Client: A tryptophan sits in a loop at the edge of the site on my target, a lactococcin 972 family bacteriocin from Streptosporangiaceae. The binder is a nanobody, numbered sequentially along its chain.

Target: MARNLLRVLLPALAAGAIVAGGGTAALADGPTEGSVVLDAPGGGVTTLEVKNVGGGQWHYGTSLTEGFSNYYHERNCHGSSAVSGRNYVQDYDVPRLQWSRAGVWRDGKATIEAYWRNTC

Starting nanobody: EVQLVESGGGLVQAGGSLRLSCVASGIDFSLDYMAWYRQPPGNERDWVATILGDATAYADSVKGRFTVSRDNAKNTLYLQMNSLEPEDTATYYCWDIDRAIWGQGTLVTVSS

Consultant: That tryptophan is Trp99, which the nanobody meets with Trp95 and Ile97 of CDR3. Its CDR1 and CDR2 lie over target strands bearing Leu48, Val50, His59, Phe68 and Asn70. All the structures and outcomes here are predicted, and none is measured. Each mutant is compared with the reference, the best design up to that point.

Client: What does T56V do to the starting nanobody?

Consultant: It ranks higher and becomes the reference. This CDR2 position only grazes target Leu48, whether it holds threonine or valine, and a salt bridge from framework Glu44 to target Arg75 disappears. The contacts do not explain the gain.

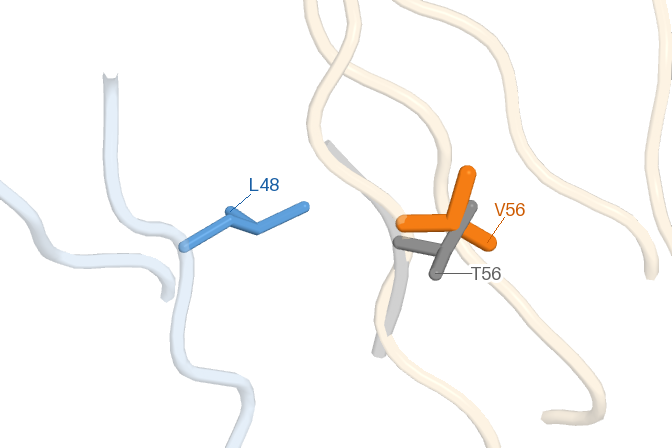
T56V beside target Leu48, with the old side chain in gray, the new one in orange and target residues in blue. These views use one predicted model apiece and draw its polar contacts as dashes; some don't hold up in repeat predictions, and the text doesn't count them.

Client: And L52I?

Consultant: That mutant comes out behind in the prediction. Either side chain at this CDR2 position rests on target Leu48 and Phe68, but binder Tyr33 stops packing against target His59. Moving the branch nearer the backbone may disturb the neighbouring fit.

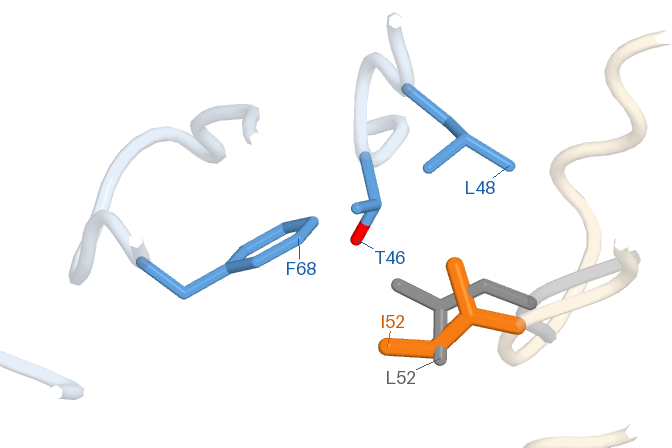
L52I with target Thr46, Leu48 and Phe68.

Client: How does D98E fare?

Consultant: Computed binding goes down. Asp98 in CDR3 forms a salt bridge with target Arg101, whereas glutamate hardly reaches that residue and the nanobody shifts. The charge is the same, so the extra length probably spoils the geometry.

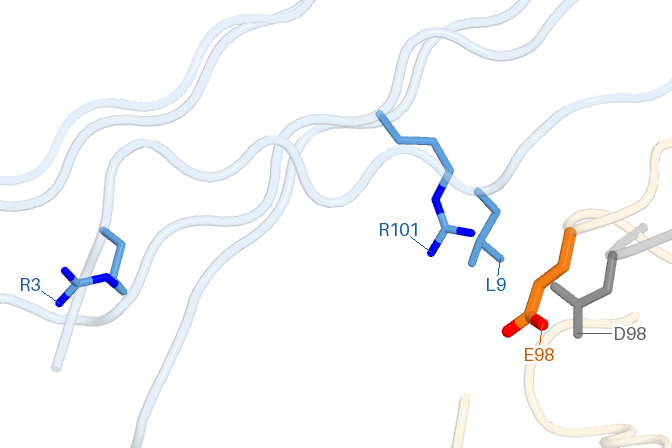
D98E with target Arg3, Leu9 and Arg101.

Client: What about T50N together with A55I?

Consultant: The modelled interface deteriorates sharply, and no reliable binding arrangement emerges. In the reference CDR2, Thr50 sits against target Leu48 and His59, while Ala55 skims target Thr46, Thr47 and Leu48. A more polar residue at the former or a bulkier one at the latter could be responsible.

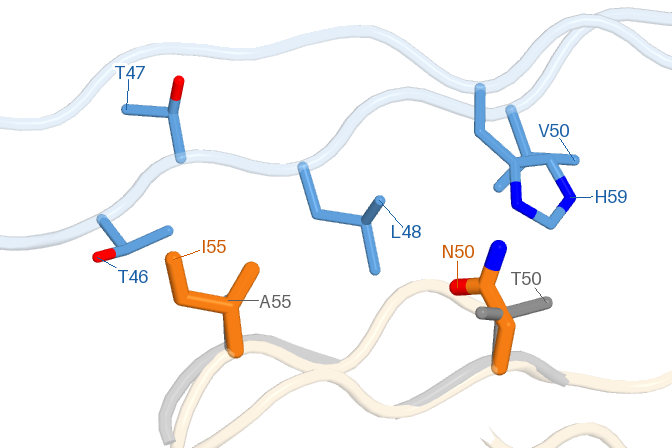
T50N and A55I laid onto the earlier design's pose, near target Thr46, Thr47, Leu48, Val50 and His59.

Client: Suppose the pair is T50I and A55L.

Consultant: It scores far below the reference. Binder Ile50 keeps target His59 but trades Leu48 for the target's Val50, and binder Leu55 presses on target Thr46, Thr47 and Leu48. The nanobody moves, and its Tyr33 loses the hydrogen bond to target Asn70. The added bulk may push it out of register.

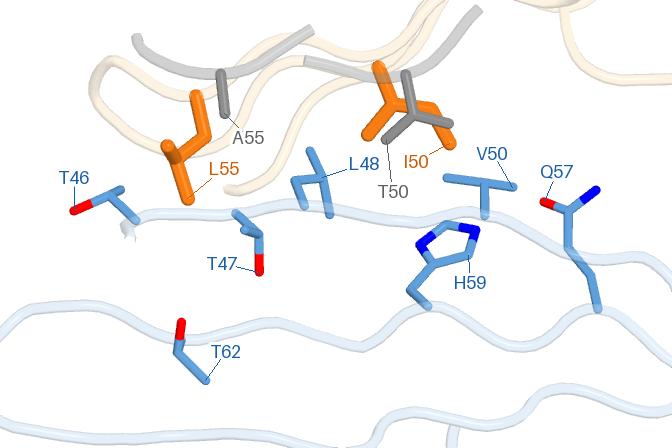
T50I and A55L with target Thr46, Thr47, Leu48, Val50 and His59.

Client: And A55L alone?

Consultant: It ranks lower. Leucine again lies against target Thr46, Thr47 and Leu48, and framework Tyr37 gains packing on target Gln57, but binder Tyr33 loses its packing on His59. Filling this edge seems to cost contact at the centre. The drop is smaller than with the pair, suggesting that T50I adds a penalty there.

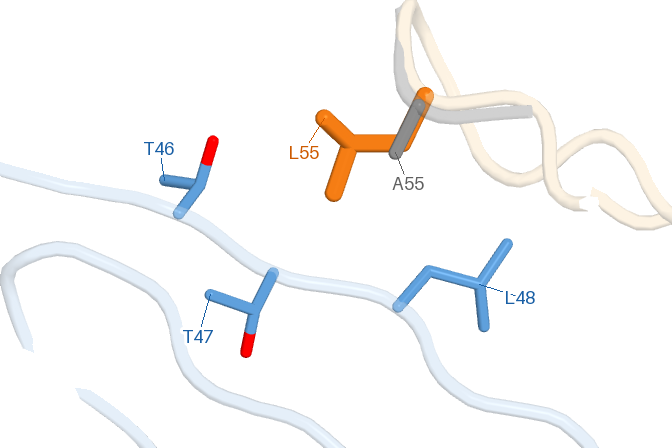
A55L with target Thr46, Thr47 and Leu48.

Client: What happens with A55H?

Consultant: Computed binding goes down steeply, and the nanobody has no dependable placement. Alanine only brushes the target from Thr46 to Leu48, and a rigid, polar ring is probably hard to accommodate there. Like the leucine result, this favors a small residue.

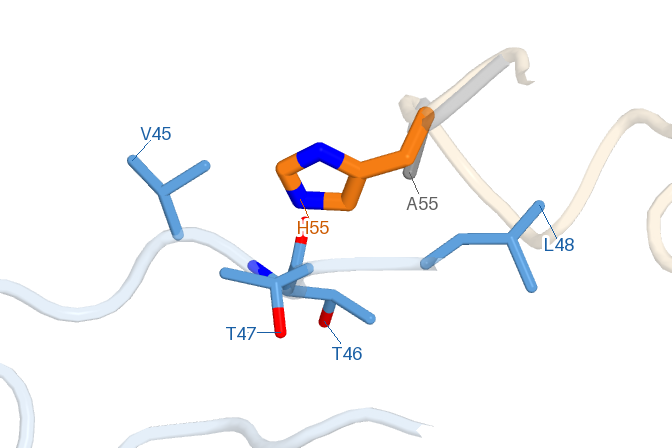
A55H laid onto the earlier design's pose, beside target Val45, Thr46, Thr47 and Leu48.

Client: Where does Y33F land?

Consultant: Far behind in the prediction, with the docking left uncertain. Tyr33 in CDR1 hydrogen-bonds to target His59 and Asn70 and packs against His59 and Arg101. Phenylalanine keeps the ring and lacks only the hydroxyl, so those hydrogen bonds appear to anchor the complex.

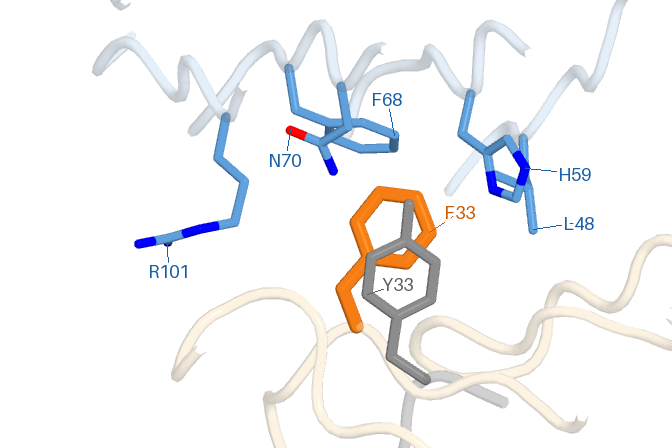
Y33F with target Leu48, His59, Phe68, Asn70 and Arg101.

Client: How about Y33L with T50I?

Consultant: This mutant ranks much lower, and the prediction settles on no convincing complex. Leucine cannot make the tyrosine's hydrogen bonds to target His59 and Asn70, and isoleucine adds bulk where Thr50 meets target Leu48 and His59. Losing the bonds could be enough, although the two effects cannot be separated.

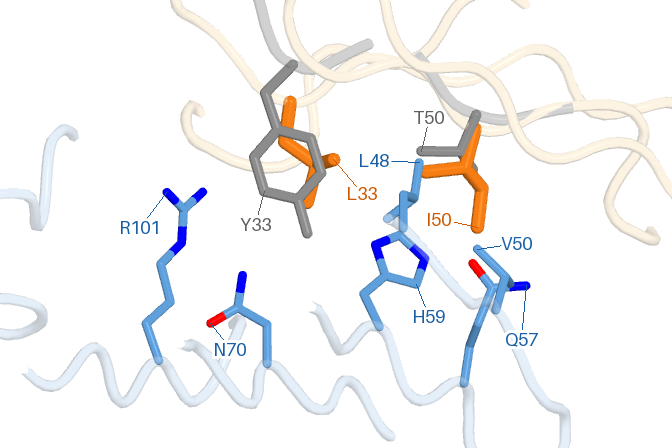
Y33L and T50I laid onto the earlier design's pose, near target Leu48, Val50, His59 and Asn70.

Client: What comes of T50V?

Consultant: The modelled interface improves greatly, making this the reference, with T56V retained. Valine keeps the threonine's contacts with target Leu48 and His59 and adds the target's own Val50. Framework Asp46 also gains a hydrogen bond to target Asn52. Replacing a hydroxyl with a methyl probably suits this largely nonpolar patch while demanding almost no extra room.

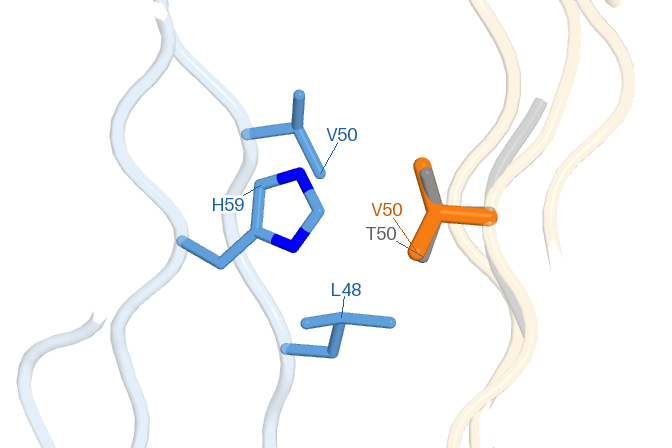
T50V with target Leu48, Val50 and His59.

Client: What is the result for D98F with A100N?

Consultant: The pair scores above the reference and replaces it. Binder Phe98 gives up the salt bridge to target Arg101 and hydrogen-bonds to it through the backbone instead. Binder Asn100 bonds to the backbone of target Leu97, where alanine had no lasting contact, while Tyr33 stops packing on Arg101. The new bonds may secure CDR3, but neither mutation can be credited alone.

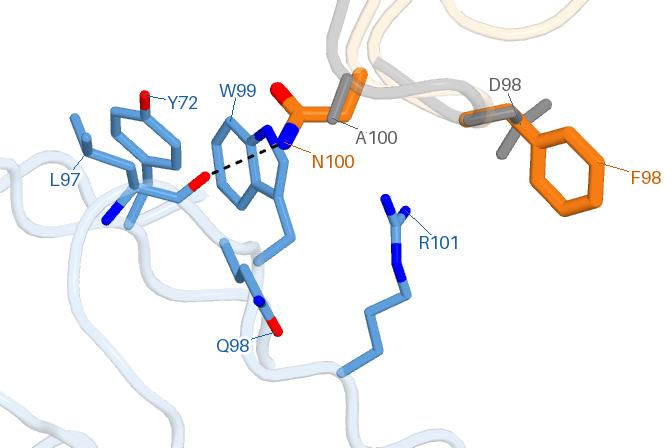
D98F and A100N with target Tyr72, Leu97, Gln98, Trp99 and Arg101.

Client: And I51W combined with A55W?

Consultant: That comes out a long way behind in the prediction. Binder position 51 still only grazes target Leu48, while Trp55 leans on target Thr46. The nanobody shifts, parting its Trp47 from target Gln57, its Leu52 from Leu48 and its Ala57 from the target's Val50. The large rings plausibly wedge CDR2 away from the strands.

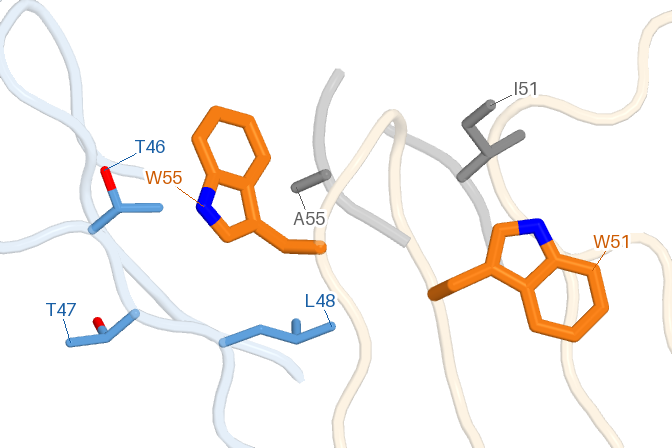
I51W and A55W with target Thr46, Thr47 and Leu48.

Client: How does Y33K compare?

Consultant: It scores below the reference. Lysine keeps the hydrogen bonds to target His59 and Asn70 but lacks the ring's packing on His59. Binder Ile97 and Phe98 lose their backbone bonds to target Arg101 and make new contacts around Trp99 and Asn70, and binder Leu52 leaves Leu48. Since lysine does less harm than phenylalanine did to an earlier reference, the polar tip seems to matter most, with the ring adding support.

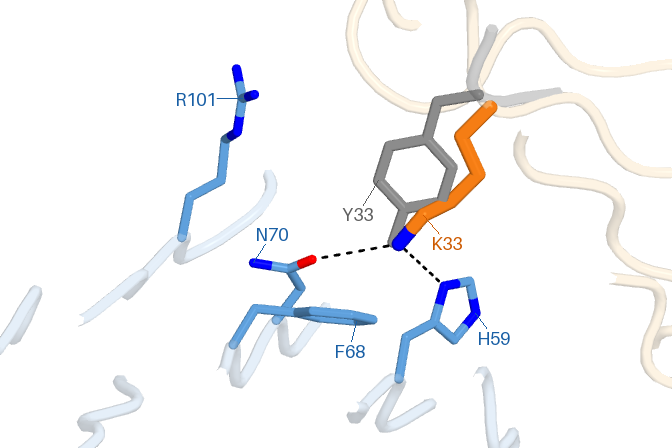
Y33K with target His59, Phe68, Asn70 and Arg101.

Client: What does V50F give?

Consultant: Computed binding goes down a great deal. The ring keeps target Val50 and His59 but reaches Gln57 in place of Leu48. Binder Tyr37 and Trp47 both lose target Gln57, and the bond from binder Asp46 to target Asn52 breaks, although Phe98 gains packing on Arg101. Phenylalanine is probably too big, crowding out the framework contacts.

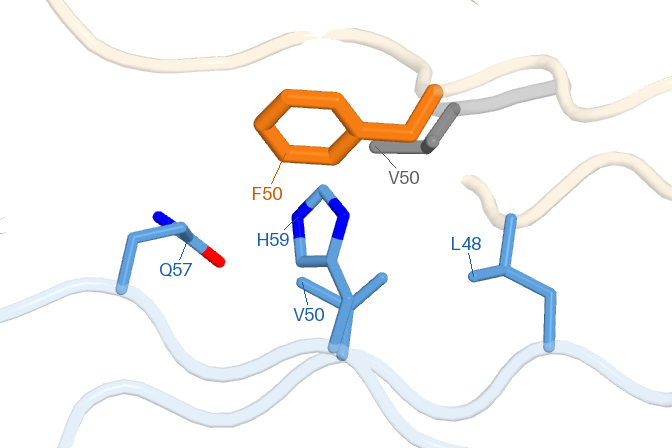
V50F with target Leu48, Val50, Gln57 and His59.

Client: What about I97F plus N100I?

Consultant: The modelled interface deteriorates badly. Binder Phe97 keeps the isoleucine's contacts with target Trp99 and Arg101 and adds His59, but Ile100 cannot make the asparagine's bond to target Leu97. The nanobody is displaced: its Trp95 leaves target Tyr72 and Trp99, its Phe98 loses the bond to Arg101, and its Glu44 nears the like-charged target Glu74. Either mutation could be the cause.

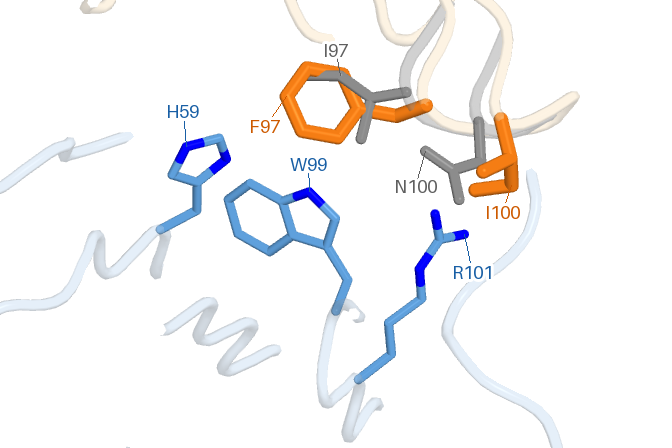
I97F and N100I with target His59, Trp99 and Arg101, the old binder laid onto the new pose.

Client: And L52I paired with F98L?

Consultant: It ranks about level, so the reference stays. Binder Ile52 holds target Leu48 and Phe68 and also meets Leu5 and Leu9 near the target's N-terminus. Binder Leu98 packs against target Val8 and Arg101, while the backbone bonds from positions 97 and 98 to Arg101 vanish. New nonpolar contacts may offset the lost bonds.

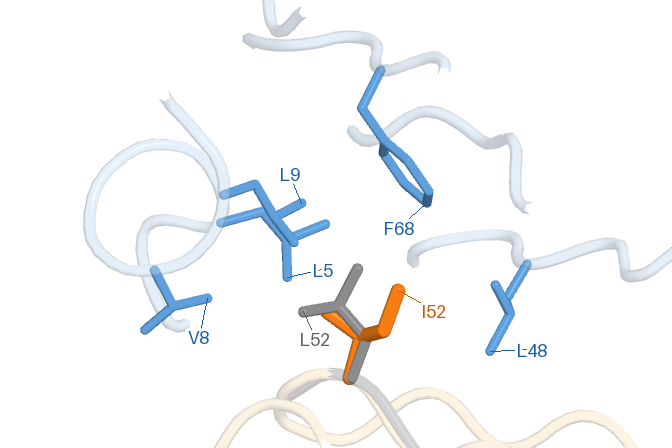
L52I with target Leu5, Val8, Leu9, Leu48 and Phe68, the old binder laid onto the new pose.

Client: How does V50Q turn out?

Consultant: It scores far below the reference and yields no trustworthy pose. Glutamine brings a longer, polar side chain to the spot where valine nestles among target Leu48, Val50 and His59. Both size and polarity probably count against it.

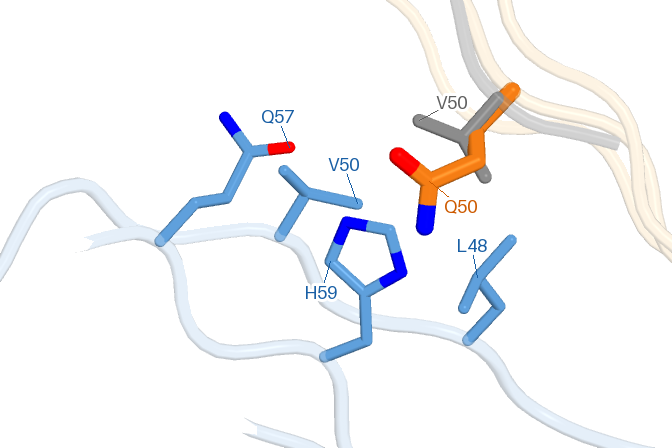
V50Q laid onto the earlier design's pose, near target Leu48, Val50, Gln57 and His59.

Client: And I97R?

Consultant: It ranks far lower, with no clear way of docking. Binder Ile97 lies against target Trp99, and its backbone bonds to target Arg101. Arginine would replace that compact nonpolar side chain with a long positive one close to Arg101, so repulsion and poor fit are both plausible.

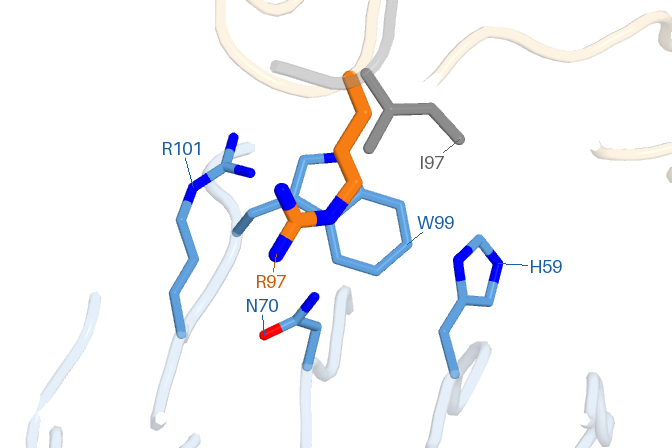
I97R laid onto the earlier design's pose, near target His59, Asn70, Trp99 and Arg101.

Client: Which design is best overall?

Consultant: The one carrying T50V, T56V, D98F and A100N. It comes out far ahead of the start in the prediction, and its interface is modelled with confidence.

Final nanobody: EVQLVESGGGLVQAGGSLRLSCVASGIDFSLDYMAWYRQPPGNERDWVAVILGDAVAYADSVKGRFTVSRDNAKNTLYLQMNSLEPEDTATYYCWDIFRNIWGQGTLVTVSS

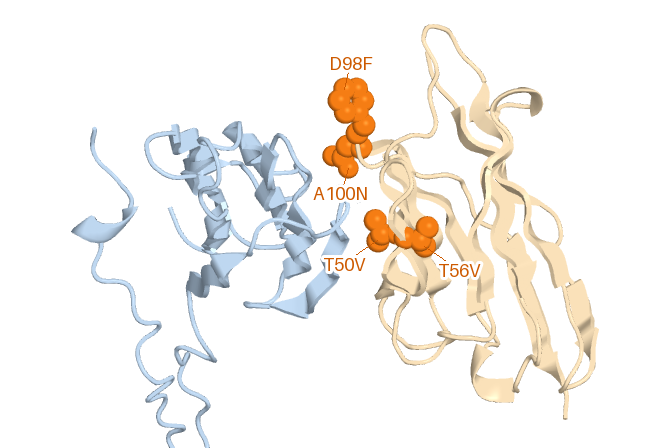
The whole final complex, with the target in pale blue, the binder in pale orange and the side chains that differ from the start as orange spheres.

Client: So what does this target want from a binder?

Consultant: At the centre, the predictions favor tyrosine at binder position 33, offering a hydrogen-bonding tip to target His59 and Asn70 and a ring to His59. Next to it, binder position 50 does best with a small nonpolar valine against target Leu48, Val50 and His59. Binder Leu52 and Ala57 extend that packing, and valine is preferred to threonine at 56 for reasons that remain unclear. The framework contributes through Tyr37 and Trp47 at target Gln57, and Asp46 at target Asn52.

In CDR3, the predictions favor Trp95 and Ile97 against target Trp99, with Phe98 and Asn100 as a pair making hydrogen bonds to target Arg101 and Leu97. A salt bridge to Arg101 appears dispensable. They disfavor losing the polar tip at binder position 33, larger or polar side chains at 50, bulk at 55 and arginine at 97. Extra contact at one position tends not to pay when it pulls the rest of the nanobody out of place.